# Reviewing a nanobody against a CdiI-type immunity protein: mutations at the interface

The target is a CdiI immunity protein domain-containing protein from Actinomycetes; the sequence used may be one domain of it. Proteins of the CdiI family protect bacteria from toxins delivered by neighbouring cells on contact.

Target sequence: MDITEYTSAFLLYAPAKDPQAWHLDLAGFSEALQAEFPEVRCVPEDRPTALSFWALTNEGVVFDGFADIETRHTIMLTENTATEASEFIVWLRDHYLPSPDLIRYTTEDAVTRGLDTDWRVPSRGGREQIVEELEQHLRVVTS

The binder is a nanobody of 113 residues, numbered sequentially along the chain, not by an antibody scheme.

Starting binder sequence: QVQLQESGGGLVQPGGSLRLSCAASGTTSAYFIMGWYRQAPGKERELVASIFLGTDPTYAESVEGRFTISRDNVKNTLYLQMNSLKPEDTAMYYCRDGYHRSWGQGTQVTVSS

Co-folded model of the target and the binder:
């Protein structure tokens, strides 16, 4: 299996001990997406605590996702490779969130297989370290 | 597409118990977050309990210690065990899949002597 082309759903969320540590505000998040990506669409949900979004990068990558603040501050990317997801995640870690150590994650693969779902995004280093973490996760959970 | 069907509501005396069920069908998606909500007449719909990744529950303060949320991954069914029921728990109860933004039809819980 070529893990570099493998796609999954990535669930990004605040730590259990501090489920609102992101201070995620949906209106502010929508504005931040529009400032970062060249084309963004946000669709309000039927509840004020959730937002669907679609963002396109200059390289043609699509982030089709969902943000929720009702209990645990959470963002999901529905279908991306690790390399694609790492672009969103490095932005989230370094440019949107209050500090770089606040992202826990899992994938659809880990959840559906009943494996460990409490993984950490590296708090230091560049995008390449995030890619390495995500690809290693996928190797572990798909083996 | 997820379809949600609640059941298990009814009339019960104060101090009684009920177990609500929410059967999910029509999808193979990974369910990251699911929850129970309730709406009393004249009030806004409010979160009662949610379960994150099937194992990490959160409860409204008004129900903590009395209600228990759980999920059976094999049956794809979400449960709400409600003990020590009070008249204030009277409401229409709804199941929600936070990922698919889906709601069930609701099941009525009435607590009265």
């Amino acid at each position: 299996m070529d893990i570099t082309e493998y796609t999954s759903a990535f669930l990004l969320y605040a730590p259990a001990k501090d489920p609102q540590a992101w201070h995620l505000d949906l209106a502010g998040f929508s504005e931040a997406l529009q400032a970062e990506f060249p084309e963004v669409r946000c669709v309000p949900e039927d509840r004020p605590t959730a937002l669907s979004f679609w963002a396109l990068t200059n390289e043609g990558v699509v982030f089709d996702g969902f943000a929720d603040i009702e209990t645990r501050h959470t963002i999901m990317l529905t279908e991306n490779t690790a390399t694609e997801a790492s672009e969103f995640i490095v932005w989230l870690r370094d440019h949107y969130l209050p500090s770089p150590d606040l992202i826990r994650y899992t994938t659809e693969d880990a959840v559906t297989r009943g494996l460990d779902t409490d993984w950490r995004v590296p708090s230091r280093g560049g995008r390449e370290q995030i890619v390495e973490e995500l690809e290693q996760h996928l190797r572990v959970v798909t083996s | 597409q997820v379809q949600l069907q609640e059941s298990g509501g009814g009339l019960v005396q104060p101090g009684g118990s009920l177990r609500l069920s929410c059967a999910a069908s029509g999808t193979t998606s990974a369910y990251f977050i699911m929850g129970w909500y309730r709406q009393a007449p004249g009030k806004e719909r409010e979160l009662v309990a949610s379960i994150f990744l099937g194992t990490d529950p959160t409860y409204a303060e008004s129900v903590e210690g009395r209600f228990t949320i759980s999920r059976d991954n094999v049956k794809n069914t979400l449960y709400l065990q409600m003990n020590s029921l009070k008249p204030e728990d009277t409401a229409m109860y709804y199941c929600r899949d936070g990922y698919h933004r889906s709601w069930g039809q609701g099941t009525q819980v009435t607590v009265s002597s």

The site on the target combines a greasy patch (Leu11, Tyr13, Met76, Val111) with a charged stretch (Glu45, Asp46, Arg47, Glu70, Arg72). In the starting model, binder Phe32, Phe52 and Leu53 cover the greasy patch. Binder Asp56 pairs with target Arg72, Arg96 with Asp46, and Arg101 with Glu45. Binder Tyr37 and Leu47 sit against target Glu70.

None of these binders has been made or tested: structures and binding effects alike are computed. Each step mutates the parent sequence, meaning the best design so far.

## Step 1: A30H/S50N/F52L/R101H

Introduced into this binder, A30H/S50N/F52L/R101H is a predicted setback for binding, and the parent sequence stands. In the parent, Arg101 in CDR3 forms a salt bridge with target Glu45 and a hydrogen bond to Ser52, while Phe52 in CDR2 covers Leu11, Tyr13 and Arg72. Ala30 and Ser50 do little. The variant's pose is too uncertain to read. One plausible factor is that histidine, mostly neutral at physiological pH, answers Glu45 less well than arginine.

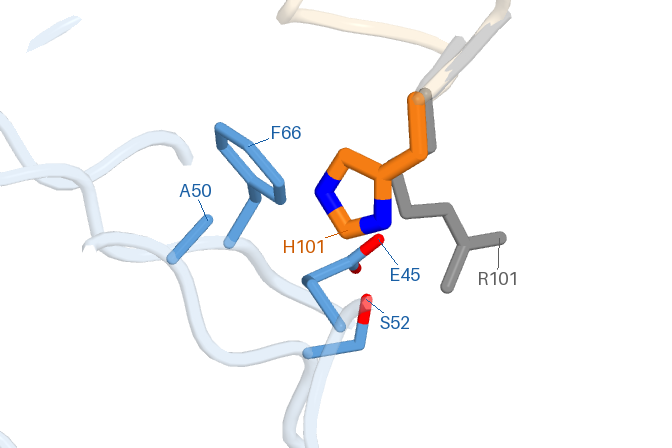
R101H in close-up, old side chain gray, new one orange and target residues Glu45, Ala50, Ser52 and Phe66 blue, with the variant laid onto the earlier design's pose. Here and below, any dashes link polar atoms that lie close in one sampled model; a bond that most other predictions lack is treated as absent in the text.

## Step 2: F52V/D56E/R101Y

Carrying F52V/D56E/R101Y, the binder is expected to attach to the target less firmly; the parent sequence is kept. Asp56, in CDR2, makes a salt bridge with target Arg72 in the parent, beside Phe52, and Arg101 holds Glu45. No dependable pose shows what replaces these contacts. D56E keeps its charge, whereas tyrosine at 101 cannot pair ionically with Glu45, which may contribute to the loss.

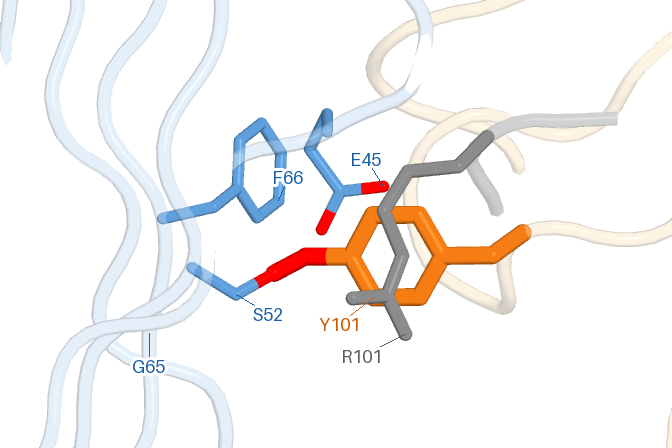
Close-up of R101Y with target residues Glu45, Ser52, Gly65 and Phe66.

## Step 3: A30G/G98N/Y99V

The predicted interaction between the target and the A30G/G98N/Y99V variant benefits greatly, and all three mutations enter the parent sequence. In CDR3, Asn98 now grazes target Arg47, Phe66, Asp68 and Glu70, where glycine touched only Phe66. Val99 rests on Phe66 and Met76; the earlier tyrosine met Met76 and Thr78. Position 30 has no steady contact either way. The polar Asn98 may suit its charged surroundings, but the three mutations are not separated.

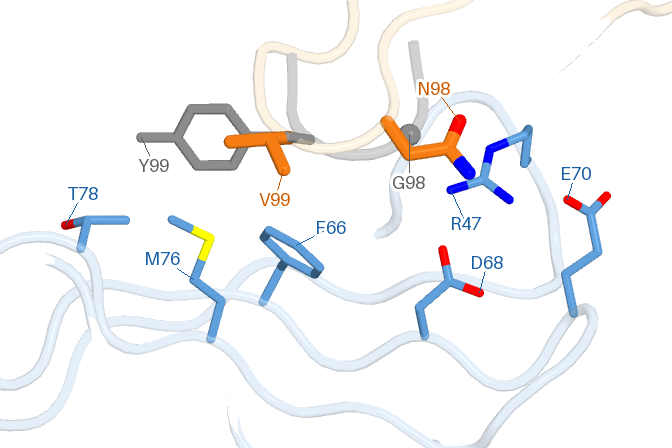
Close-up of Y99V and G98N with target residues Arg47, Phe66, Asp68, Glu70, Met76 and Thr78.

## Step 4: F52M/D56Q/T58V/R96V

F52M/D56Q/T58V/R96V likely makes the binder, relative to the parent sequence, a much looser one, so nothing is carried forward. The parent's Asp56 and Arg96 form salt bridges with target Arg72 and Asp46, Phe52 covers Leu11 and Tyr13, and Thr58 sits against Thr71. The new pose cannot be trusted in detail. Removing two charges that face opposite charges on the target is a likely cost.

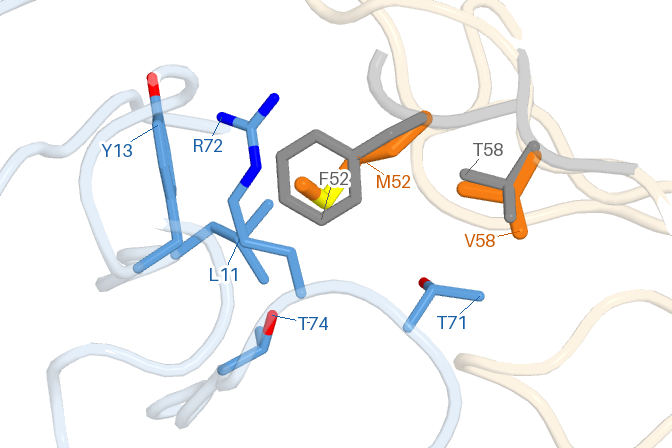
Close-up of F52M and T58V with target residues Leu11, Tyr13, Thr71, Arg72 and Thr74, the variant laid onto the earlier design's pose.

## Step 5: F52Y/V99Y

Entry for the F52Y/V99Y variant of this binder. Verdict: impaired binder, as predicted; the parent sequence stays. Tyr52 gains hydrogen bonds to the backbone of target Arg72 and to Thr74, but gives up Leu11 and Tyr13. Tyr99 keeps Met76 and loses Phe66, while binder Leu53 picks up Thr117. Perhaps the added polar contacts do not repay the lost greasy ones, though the two mutations are tested together.

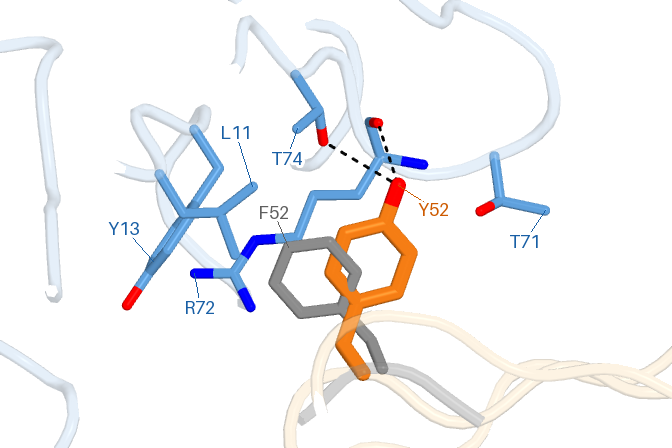
Close-up of F52Y with target residues Leu11, Tyr13, Thr71, Arg72 and Thr74.

## Step 6: T58S/N98H

Honestly, the T58S/N98H mutant looks like a big step backward in the predictions, and it is dropped. Parent Thr58, in CDR2, lies against target Thr71, and Asn98 brushes Arg47, Phe66, Asp68 and Glu70. The variant has no reliable pose, so the contacts do not explain the size of the drop. Serine does lack the methyl group that threonine can offer Thr71.

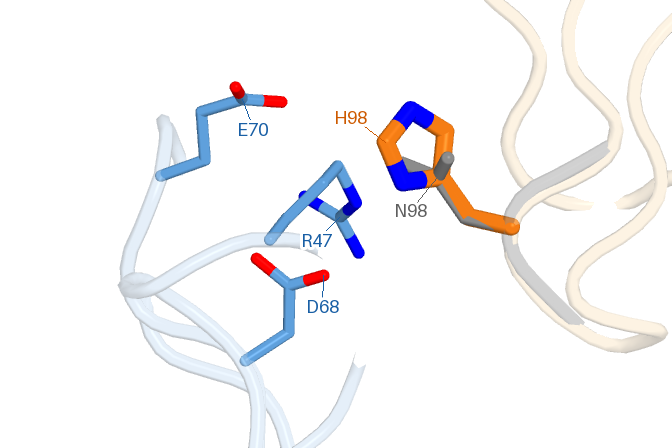
Close-up of N98H with target residues Arg47, Asp68 and Glu70, the variant laid onto the earlier design's pose.

## Step 7: F52P/R96I/N98S/V99L

Introduced into this binder, F52P/R96I/N98S/V99L is a severe predicted setback for binding, and the parent sequence remains. It replaces the aromatic ring over target Leu11, Tyr13 and Arg72, the arginine paired with Asp46, the asparagine near Glu70, and the valine on Phe66 and Met76. The resulting pose is unclear. Isoleucine cannot form the salt bridge to Asp46, one probable loss among several.

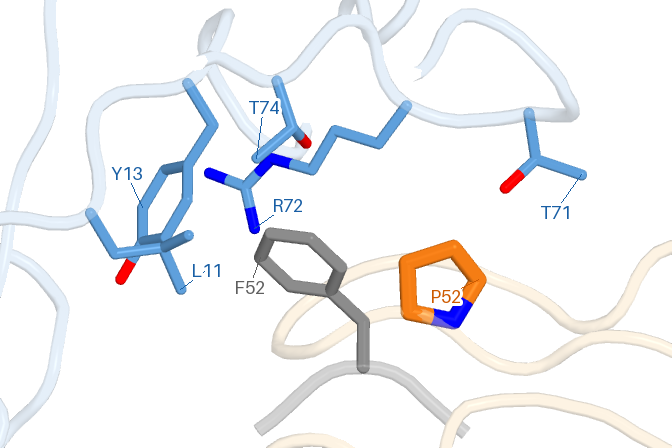
Close-up of F52P with target residues Leu11, Tyr13, Thr71, Arg72 and Thr74.

## Step 8: Y31I/V99Y/H100R/R101K

Carrying Y31I/V99Y/H100R/R101K, the binder is predicted to attach to the target more firmly, and all four mutations join the parent sequence. Ile31, in CDR1, now meets target Val111 and Thr112, where tyrosine had no steady contact. Tyr99 keeps Phe66 and Met76 and adds a hydrogen bond to Glu108. Arg100 forms a salt bridge with Glu108, and Lys101 preserves the one with Glu45. The new polar and charged contacts to Glu108 may explain the gain, shared among the mutations.

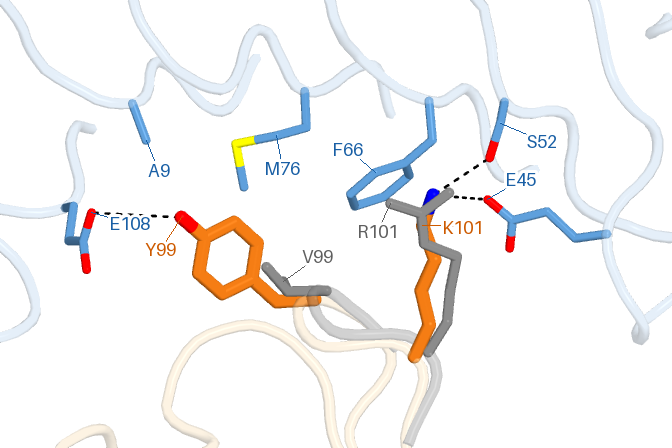
Close-up of V99Y and R101K with target residues Ala9, Glu45, Ser52, Phe66, Met76 and Glu108.

## Step 9: I31L/N98G

The interaction between the target and the I31L/N98G variant suffers badly, according to the predictions; neither mutation is kept. Parent Ile31 sits on target Val111 and Thr112, and Asn98 grazes Arg47, Phe66, Asp68 and Glu70. The variant's pose is not dependable. Glycine has no side chain to reach those residues, a possible part of the loss, but leucine's share is unknown.

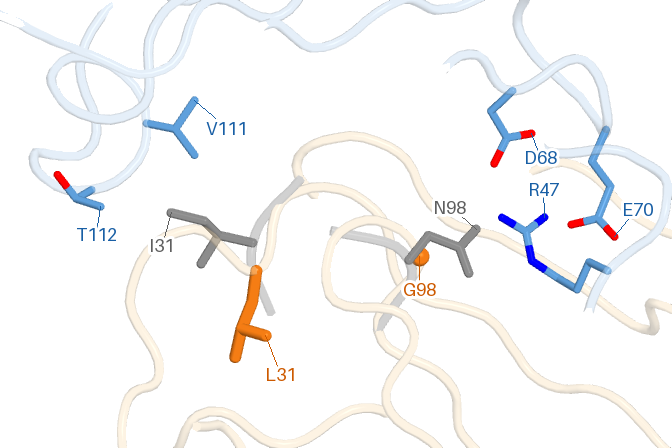
Close-up of I31L and N98G with target residues Arg47, Asp68, Glu70, Val111 and Thr112, the variant laid onto the earlier design's pose.

## Step 10: F32R/F52Y

F32R/F52Y likely makes the binder, relative to the parent sequence, a far looser one, and the parent is retained. Phe32, in CDR1, covers target Leu11, Met76, Thr107, Glu108 and Val111; Phe52 covers Leu11, Tyr13 and Arg72. No clear pose emerges for the replacements. A charged arginine is probably a poor substitute for phenylalanine beside so many greasy residues.

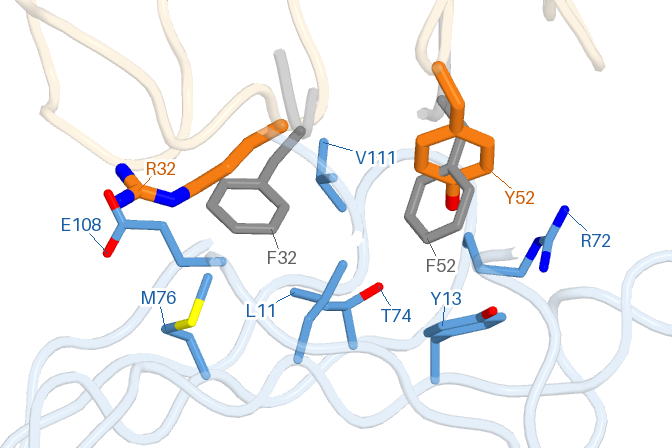
Close-up of F32R and F52Y with target residues Leu11, Tyr13, Arg72, Thr74, Met76, Glu108 and Val111, the variant laid onto the earlier design's pose.

## Step 11: I31V/D56Y/K101G

Entry for the I31V/D56Y/K101G variant of this binder. Verdict: badly impaired binder, by prediction; the parent sequence is unchanged. Val31 only brushes target Val111. Tyr56 swaps the Arg72 salt bridge for contact with Ala16 and a hydrogen bond to Thr117. Gly101 loses Glu45, Phe66 and Ser52, and Tyr99 loses its hydrogen bond to Glu108. New contacts from Phe52 to Thr74 and Leu53 to Thr117 do not compensate. Two lost salt bridges are the likeliest reason.

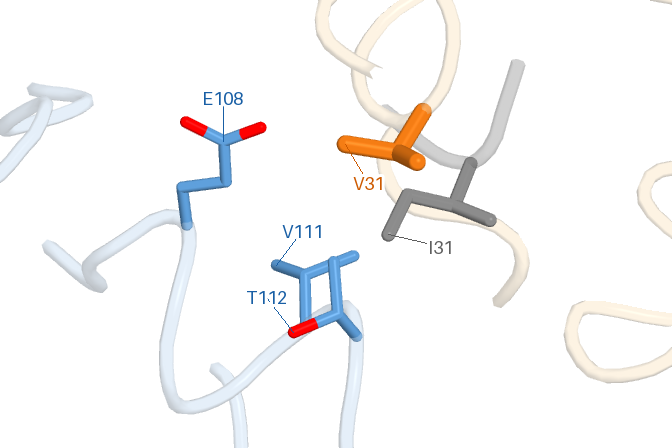
Close-up of I31V with target residues Glu108, Val111 and Thr112.

## Step 12: I33L/Y99L

Honestly, the I33L/Y99L mutant looks like a large step backward on the computed ranking, and the parent sequence holds. Leu33, in CDR1, moves from grazing target Thr74 to sitting on Phe66. Leu99 keeps Phe66 and Met76 but loses the hydrogen bond to Glu108. Leucine has no hydroxyl, so that loss is a reasonable suspect, though I33L may also contribute.

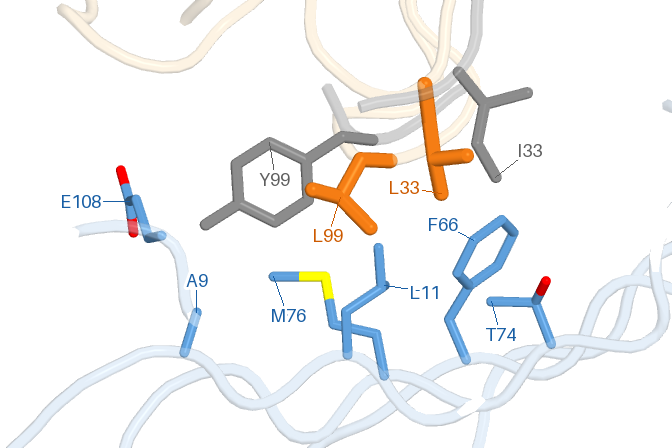
Close-up of Y99L and I33L with target residues Ala9, Leu11, Phe66, Thr74, Met76 and Glu108.

## Step 13: N98F/K101I

Introduced into this binder, N98F/K101I is a major predicted setback for binding; neither mutation is adopted. Phe98 gains firmer contact with target Arg47 and Glu70. Ile101 still touches Glu45 but loses the salt bridge, the hydrogen bond to Ser52 and the contact with Phe66. Elsewhere, Phe32 gains Thr106, while Tyr37 loses Arg47 and Tyr99 loses its hydrogen bond to Glu108. An uncharged side chain facing Glu45 probably hurts.

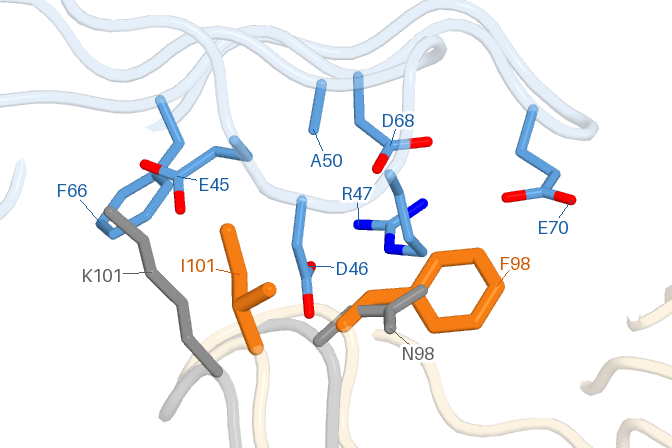
Close-up of N98F and K101I with target residues Glu45, Asp46, Arg47, Ala50, Phe66, Asp68 and Glu70.

## Step 14: F52W/L53V/D56Q/N98G

Carrying F52W/L53V/D56Q/N98G, the binder is expected to attach to the target much less firmly, and the parent sequence stays. Phe52 and Leu53 share target Leu11 and Tyr13 in the parent, Leu53 also meets Thr106, and Asp56 pairs with Arg72. The modelled pose is too doubtful to show the new contacts. Neutral glutamine cannot keep the salt bridge, which may account for part of the drop.

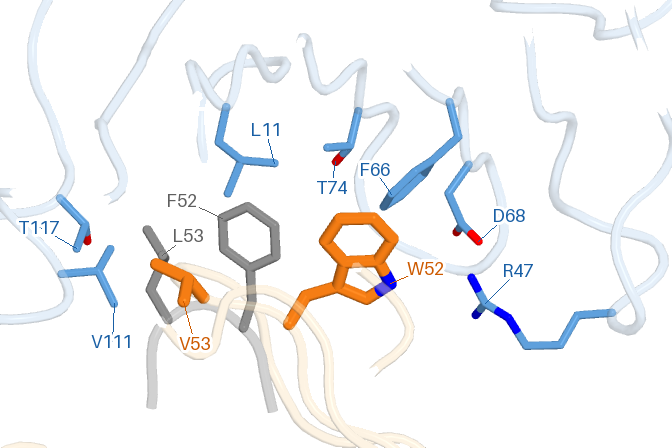
Close-up of F52W and L53V with target residues Leu11, Arg47, Phe66, Asp68, Thr74, Val111 and Thr117.

## Step 15: G30S/F32L/T58S

The interaction between the target and the G30S/F32L/T58S variant suffers, the predictions suggest, and the parent sequence is kept. Ser30 gains target Val111 and Thr112, but Ile31 loses Val111. Leu32 retains only Val111 from phenylalanine's broad set of contacts, and Ser58 merely skims Thr71. Leucine's smaller, non-aromatic side chain may cover the greasy patch less completely.

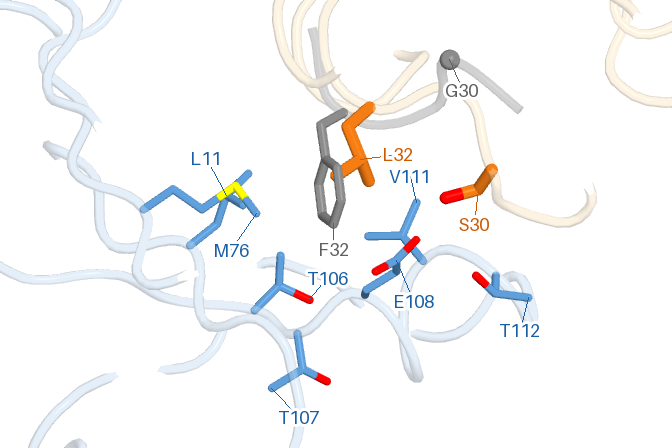
Close-up of F32L and G30S with target residues Leu11, Met76, Thr106, Thr107, Glu108, Val111 and Thr112.

## Step 16: P57I/T58S/N98H

P57I/T58S/N98H likely makes the binder, relative to the parent sequence, a much looser one, so all three are set aside. Ser58 loses its steady contact with target Thr71. His98 sits against Glu70 instead of grazing several residues, and position 57, in CDR2, has no steady contact before or after. Losing threonine's methyl group may matter, but these contacts hardly explain so large a drop.

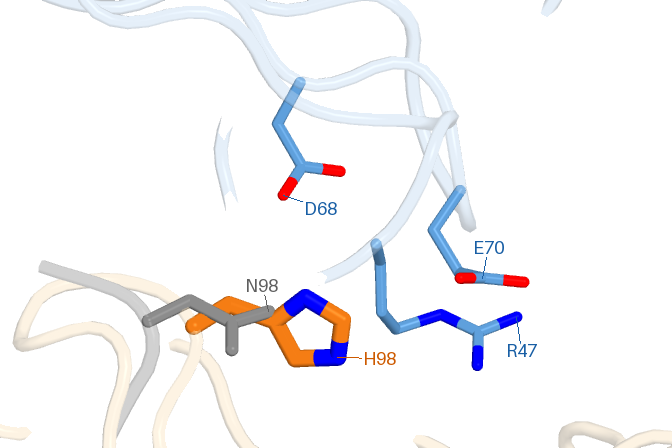
Close-up of N98H with target residues Arg47, Asp68 and Glu70.

## Step 17: S50N/P57K

Entry for the S50N/P57K variant of this binder. Verdict: improved binder, as predicted, and both mutations are carried forward. Asn50, in CDR2, forms a hydrogen bond to target Thr71 and sits against it, where serine barely reached. Lys57 makes no steady contact, so its part is unclear. Asparagine's longer polar side chain probably helps it engage Thr71.

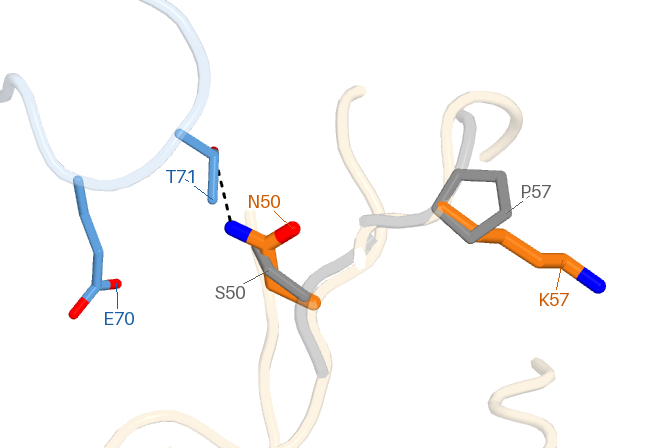
Close-up of S50N and P57K with target residues Glu70 and Thr71.

## The final design

This last variant is the overall best, predicted to be far better than the starting binder. It differs from the start by A30G, Y31I, S50N, P57K, G98N, H100R and R101K; position 99 is tyrosine again.

Final binder sequence: QVQLQESGGGLVQPGGSLRLSCAASGTTSGIFIMGWYRQAPGKERELVANIFLGTDKTYAESVEGRFTISRDNVKNTLYLQMNSLKPEDTAMYYCRDNYRKSWGQGTQVTVSS

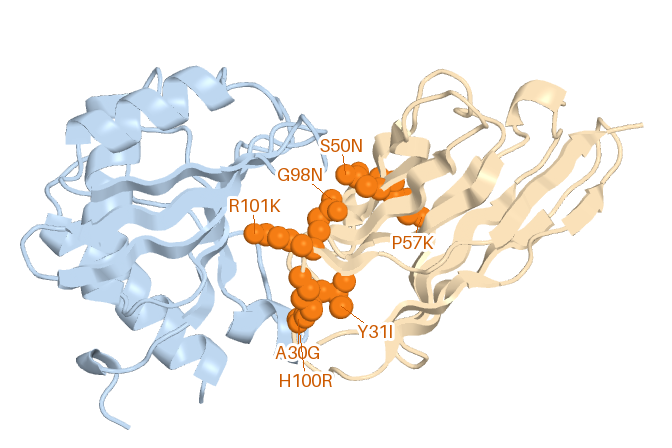
The whole final complex, target pale blue and binder pale orange, with the side chains that differ from the start as orange spheres.

## What this target wants from a binder

The predictions favor charges that answer the target's own. Position 101 needs a positive side chain for target Glu45: arginine and lysine both serve, while every variant with a neutral or mostly neutral replacement falls. Arg96 facing Asp46 and Asp56 facing Arg72 also look worth keeping, although their replacements always came with other mutations.

The greasy patch favors phenylalanine at 52, since every variant that changes it loses, even with tyrosine or tryptophan. Phenylalanine at 32 and leucine at 53 deserve the same caution on thinner evidence. At 99, tyrosine can combine contact with Met76 and a hydrogen bond to Glu108, but valine also appears in an improved design, so context matters.

Near target Thr71, the predictions favor threonine at 58 and asparagine at 50, though S50N also appears in a losing combination. Asparagine at 98 outlasts every replacement tried, again never alone. Isoleucine at 31 and arginine at 100 arrive in a winning group, but neither shows a steady contact in the final model, so their value is less certain.

Avoid, above all, neutralizing the charged positions or trimming the aromatic ring at 52. Mutations worth separating next are G98N from Y99V and S50N from P57K.